# Reshaping a nanobody against a cytochrome c domain protein

Our target was a cytochrome c domain-containing protein from Campylobacterales.

Target sequence: MRTFYATVALTLLTASSMLNAATYKGQKIYIETCKECHGGGQALAASKKQRIWAKMMDNQGEKLAQIHLNSKKADASWPYFNSKTYTKNAKHLEDFLVEYAADSGNVPACN

Starting nanobody, numbered sequentially rather than by an antibody scheme: EVQLVESGGGVVQPGGSLRLSCVASRIISSNNPMAWYRQTPGNQRDWLATINGGGDTKYADSVKGRFTVSRDNAKNTVYLQMNSLRPEDTALYYCRDFLNGYWGQGTLVTVSS

Co-folded model of the target and the binder:
């Protein structure tokens, strides 16, 4: 077998490991800021397709913020969605949601 | 494109009041949340208050009880009434439109003894 195939296989494994590390940060953010109202994050992520999550999280998560800020029931979340912490972390949250989306091929755990 | 113009800033003594206005160049959707922020030199913008399309409001702890946000959708305007002003309230004040992430250019409030 050519050395090229071995290098490609190692690169794919490395990329997968890096993606898992990136989604861990988004899952931690979810647990700290979202889980109280929404429950298990992987189950919530599985409720929508990857394209829908990506669209909602565009422009530093603007649509998700708008949805929460228009909800009186969610008013406890308003300091967060108005904060720079949210806009800085929106991509990490997106990575987690997309990783466990309905069409991702991943099966949600109980968390 | 929506442009936001803040006004009503100025110099005021401690304990005084000011009313800021934020006028949008187009009709703001009645469902669009609007917010006020402020910024001091060398710092990030701090959130102060948000008003949503239904008129619900929430305030940062640092201004709760002293500042009031309101809106007049017929005039495409959001207001910030600031009472019991303190020197620490000296800042450049911005309004924000959550549709497309627009910001105004700011209005300066100086609270000096």

All the structures and binding outcomes here were computed, not measured.

## CDR1 and its neighbouring loops

We began with N31I, a replacement predicted to be neutral for binding. In the binder's CDR1, Asn31 had hydrogen-bonded to target Asn70 through its backbone, and isoleucine kept that bond, which probably explains why the side chain mattered little. Asn31 stayed.

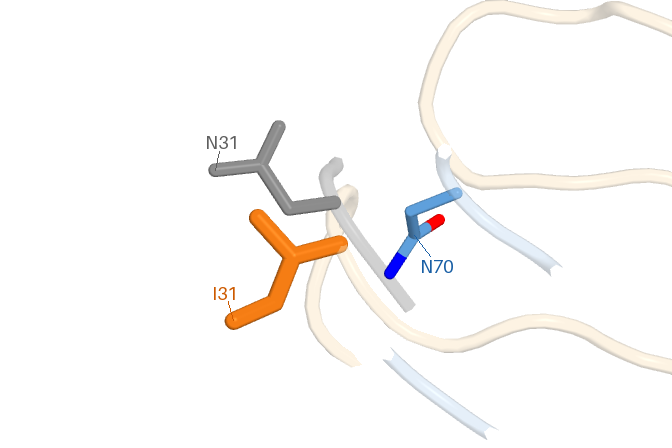
N31I beside target Asn70, with the old side chain gray, the new one orange and target residues blue. Dashes in these pictures mark polar contacts in a single prediction; the text counts only contacts that most of the models share.

Next, N52D/D56G/L99M was judged likely to be very detrimental relative to the best design so far. Binder Asn52 had hydrogen-bonded to the backbone of target Leu69 and rested against Asn70 and Trp78. Binder Asp56 had met target Lys72, while binder Leu99 made only glancing contact. The variant could not be placed reliably, and no single replacement could be blamed.

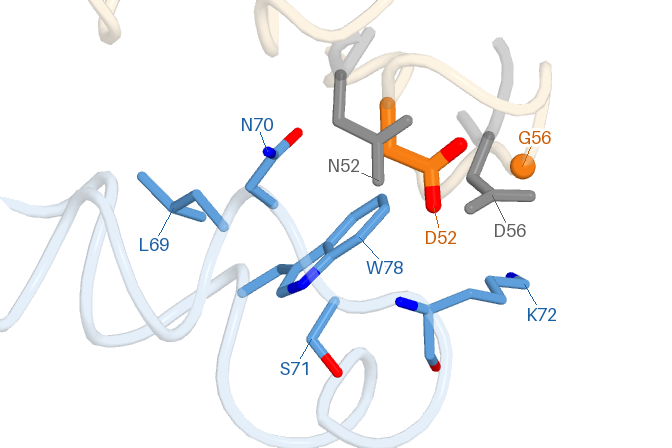
N52D and D56G near target Leu69, Asn70, Lys72 and Trp78.

With P33Y/F98M, modelled binding was far weaker than that of the starting design. Binder Pro33 had nestled against target Gln66, Leu69 and Asn70, and binder Phe98 had touched the same leucine. No dependable complex emerged. Tyrosine may have crowded the proline's site, but this step could not separate the two replacements.

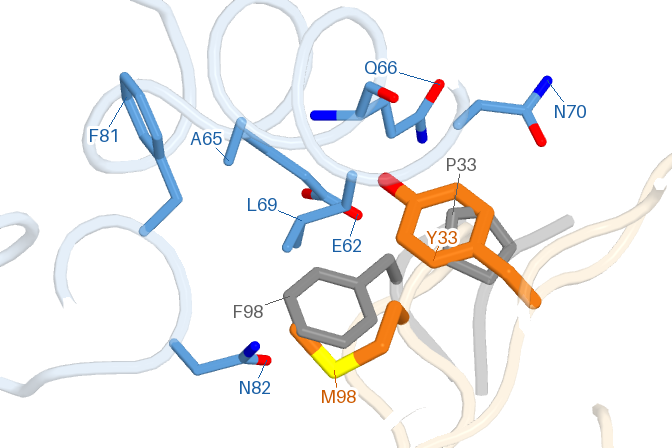
P33Y and F98M with target Gln66, Leu69 and Asn70.

## The CDR2 flank

For K58S, the model expected binding to fall sharply. Binder Lys58 had lain along target Asp75, Trp78 and Pro79, and with serine the nanobody found no convincing position. Lysine's long hydrocarbon stem can cover rings while its charge complements an aspartate, so serine plausibly gave up both advantages.

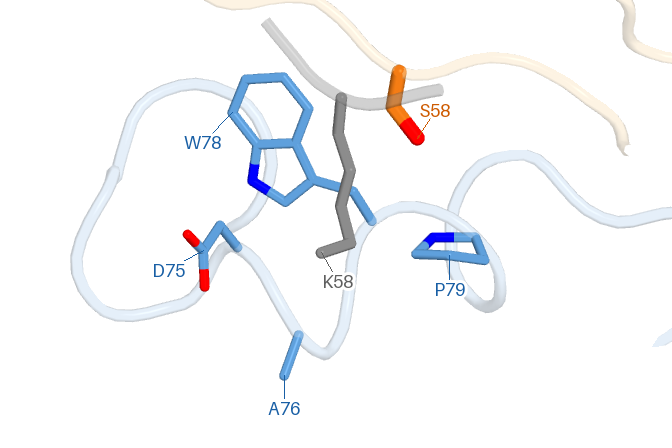
K58S beside target Asp75, Trp78 and Pro79.

## Position 98 in CDR3

The F98V change hurt predicted binding badly. The binder's phenylalanine had leaned on target Leu69, whereas the valine variant had no trustworthy placement. Valine is hydrophobic too, but its short, branched side chain probably lacked the reach.

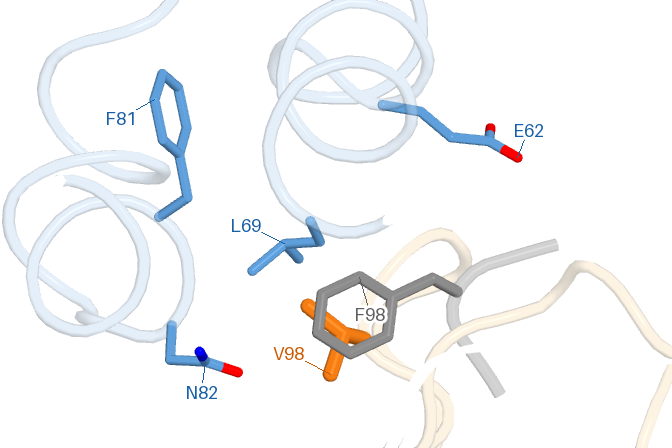
F98V near target Leu69, Phe81 and Asn82.

F98Y was predicted to be detrimental too, though less severely. Tyrosine touched target Ala65 and Leu69 and hydrogen-bonded to Asn82 and the Phe81 backbone. Meanwhile, binder Trp47 lost its own bond to target Asn82. The new bonds may not have repaid that loss and the cost of taking a hydroxyl out of water.

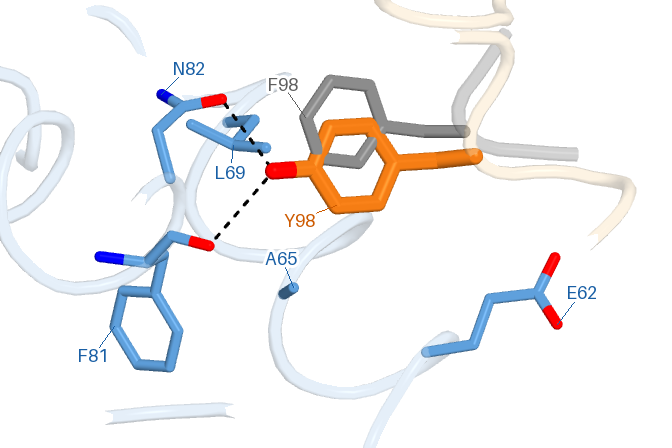
F98Y among target Ala65, Leu69, Phe81 and Asn82.

## The loops along the target's Glu62 helix

For P33M/N52S/G101P, computed binding was much weaker than that of the best design so far. The step altered two binder residues that had met target Leu69, along with binder Gly101, whose backbone had bonded to target Glu62. Proline has no amide hydrogen to donate, which may have contributed, but the complex was too uncertain to tell.

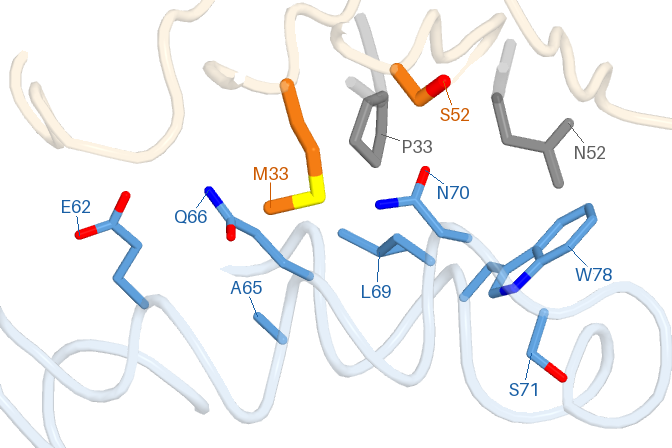
P33M and N52S near target Gln66, Leu69, Asn70 and Trp78.

With T50R/N52L/N100V, binding was expected to drop steeply. Binder Thr50 had touched target Trp78 and hydrogen-bonded to Asn82, while binder Asn52 and Asn100 had bonded to target Leu69 and Glu62, respectively. No credible arrangement remained. A bulky arginine, or a leucine without asparagine's polar amide, could have been responsible.

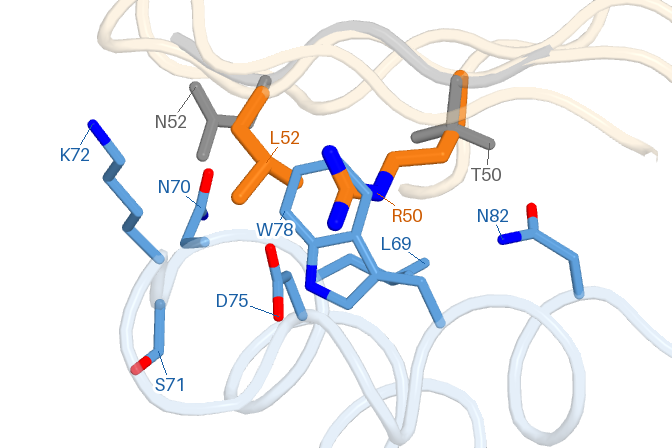
N52L and T50R, laid onto the earlier design's pose, near target Leu69, Trp78 and Asn82.

The N100W change helped predicted binding, and this variant became the best design so far. Curiously, the backbone bond from binder Asn100 to target Glu62 disappeared, and tryptophan made no consistent contact in its place. The contacts did not explain the gain.

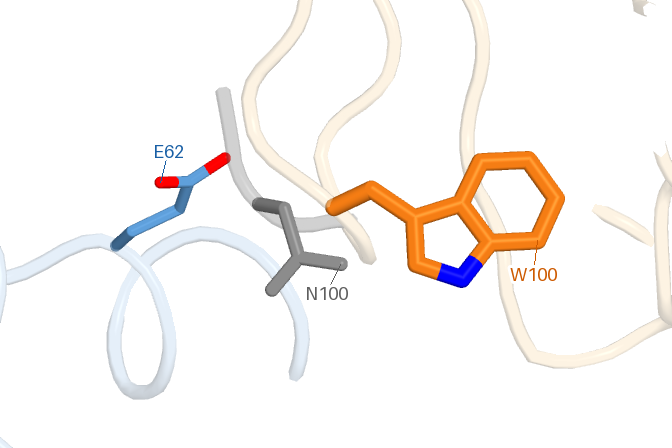
N100W beside target Glu62.

On that new background, P33M alone was judged likely to be highly detrimental. Proline's contacts with target Gln66, Leu69 and Asn70 gave way to an uncertain complex. This step isolated binder position 33, suggesting that the compact ring fitted the helix or held CDR1 in shape as flexible methionine could not.

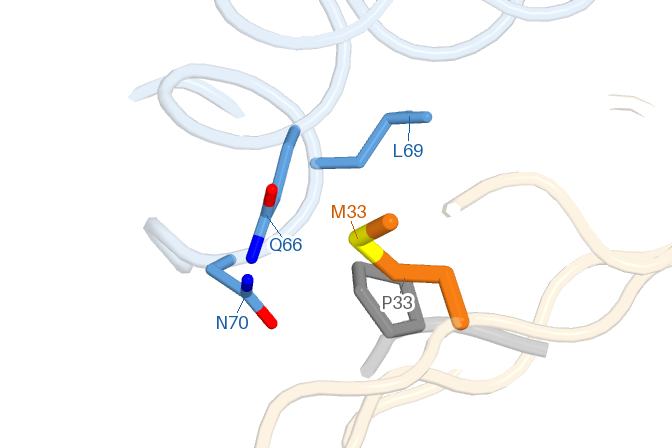
P33M against target Gln66, Leu69 and Asn70.

## Across the binding face

For A35L/K58F/D97K, predicted binding was far below that of the best design so far. Binder Ala35 and Asp97 had only grazed target Asn82 and Glu62, respectively, whereas binder Lys58 had covered target Asp75, Trp78 and Pro79. The variant's placement was unreliable. Losing lysine was a reasonable suspect, given K58S, though the other replacements could have contributed.

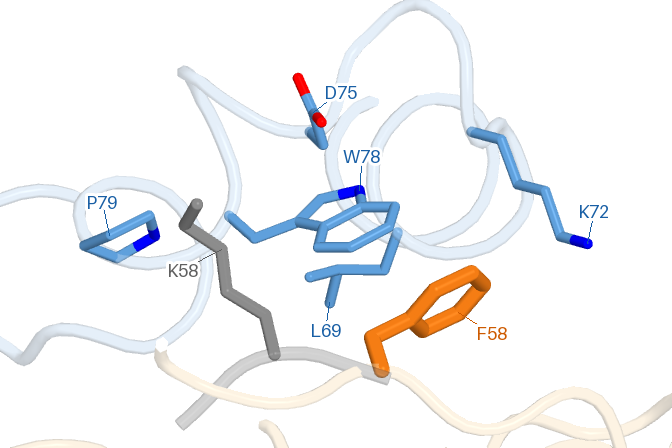
K58F near target Asp75, Trp78 and Pro79.

For P33K/T50V/F98H, the model expected a large fall in binding. Binder Phe98, by now touching target Ala65, Gln66 and Leu69, became a more polar histidine. The binder also lost Pro33 and the hydroxyl of Thr50, a hydrogen-bonding partner of target Asn82. Any of these might explain why no clear binding mode emerged.

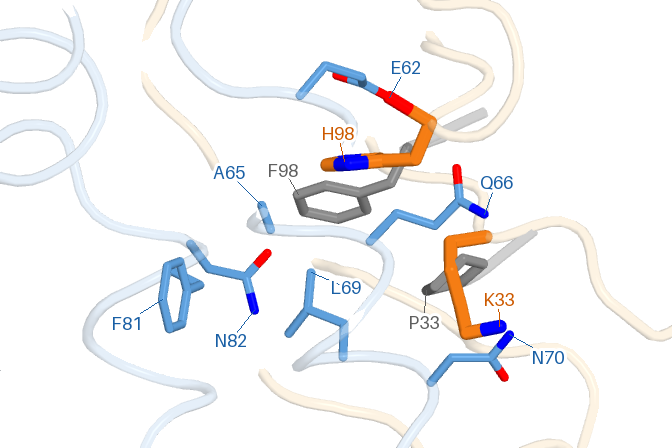
F98H and P33K with target Ala65, Gln66, Leu69 and Asn70.

## CDR3 and the CDR2 strands

The D97S/L99G change improved modelled binding, and both replacements were carried forward. Binder Ser97, like the aspartate before it, only brushed target Glu62. Binder Leu99 had scarcely reached target Gln66, but glycine formed a backbone hydrogen bond to Glu62. Binder Pro33 lost contact with target Gln66. A more flexible loop, or less negative charge near the glutamate, may have helped.

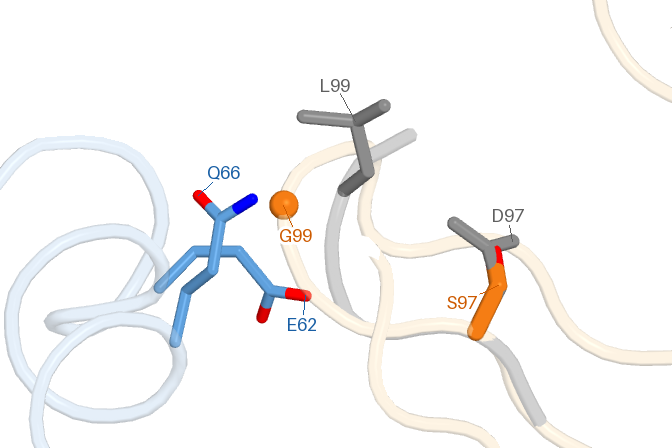
L99G and D97S near target Glu62 and Gln66.

T50S/F98M/G99P was predicted to be beneficial, and it gave the new best design so far. Binder Ser50 preserved threonine's contact with target Trp78 and its bond to Asn82. Binder Met98 lay against target Glu62, Ala65 and Gln66, giving up phenylalanine's contacts with Leu69 and Asn82. Binder Pro99 lost glycine's bond to target Glu62, but the backbone of binder Trp100 now bonded to target Asn59 and Glu62.

Elsewhere, binder Pro33 traded target Asn70 for Gln66, binder Trp47 lost its bond to target Asn82, and binder Arg96 lost a salt bridge to target Glu62. CDR3 seemed to have resettled in a way that outweighed those losses, although no replacement could take the credit alone.

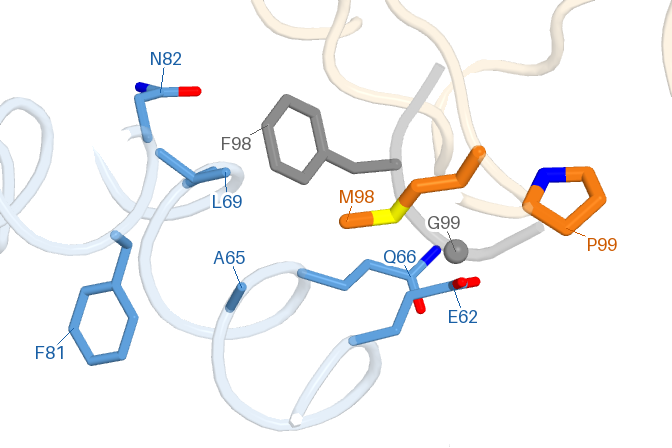
F98M and G99P with target Glu62, Ala65, Gln66 and Leu69.

With T57I, computed binding was on par with that of the best design so far, so threonine stayed. Both side chains merely skimmed target Lys72 and Trp78, suggesting a peripheral position. Binder Asp56 gained contact with target Trp78 as binder Asn52 lost it.

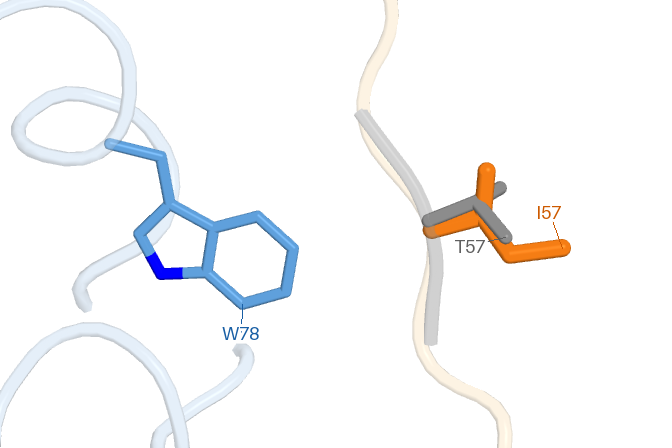
T57I beside target Trp78.

For T57M/M98S, binding was expected to fall a long way. Binder Met57 hardly reached target Trp78, and binder Ser98 abandoned target Glu62, Ala65 and Gln66, only grazing Leu69 and Asn82. Binder Trp100 lost its backbone bonds, though it gained contact with target Gly61 and a bond to the Asn59 backbone. Binder Asn31 also lost a backbone bond to target Gln66. Shortening position 98 was the likelier cause, echoing F98V, but was not tested alone here.

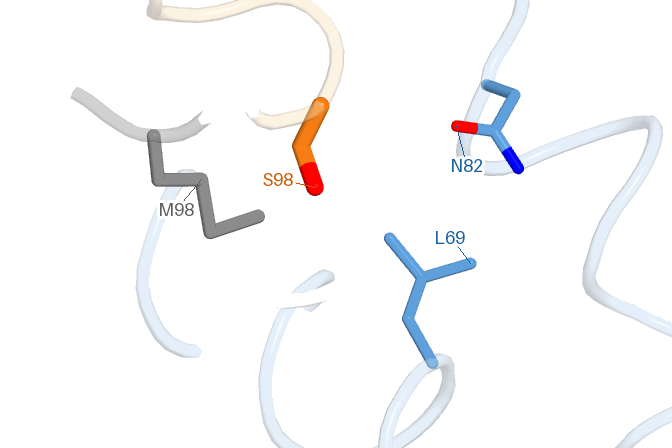
M98S near target Leu69 and Asn82, with the old binder laid onto the new pose.

## The interface as a whole

The best design overall carried T50S/D97S/F98M/L99P/N100W. Its predicted binding was far better than the starting nanobody's, and its interface was modelled with confidence.

Final sequence: EVQLVESGGGVVQPGGSLRLSCVASRIISSNNPMAWYRQTPGNQRDWLASINGGGDTKYADSVKGRFTVSRDNAKNTVYLQMNSLRPEDTALYYCRSMPWGYWGQGTLVTVSS

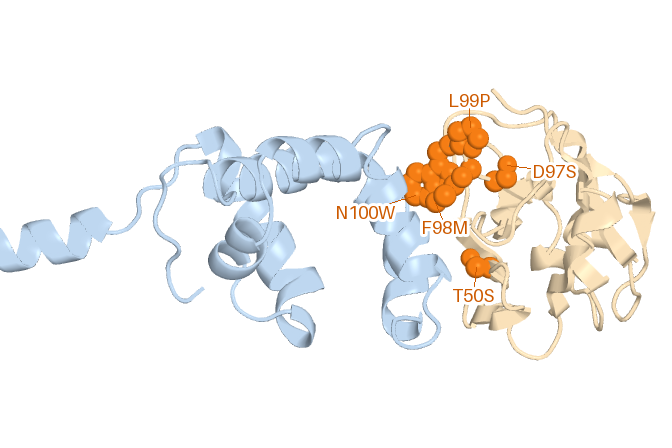
The whole final complex, with the target pale blue, the binder pale orange and side chains that differ from the start as orange spheres.

So what did this target want from a binder? The predictions favored keeping Pro33 against target Gln66 and Leu69, and the long, charged Lys58 across target Asp75, Trp78 and Pro79. They were also consistent with a small hydroxyl side chain at binder position 50 for target Asn82, and asparagine at binder position 52 for the target Leu69 backbone, though neither position was varied alone. The binder's framework contributed too, with Tyr37 and Trp47 against target Asn82.

In CDR3, the predictions favored a nonpolar side chain with reach at position 98: phenylalanine, or methionine in the company of Ser50 and Pro99. They also favored tryptophan at 100, which ultimately rested on target Glu62, Ala65, Tyr86 and Thr87 while its backbone bonded to Asn59 and Glu62.

They argued against larger residues at binder position 33, giving up lysine at 58, and short side chains at 98. And as tyrosine at 98 showed, new hydrogen bonds did not guarantee better predicted binding.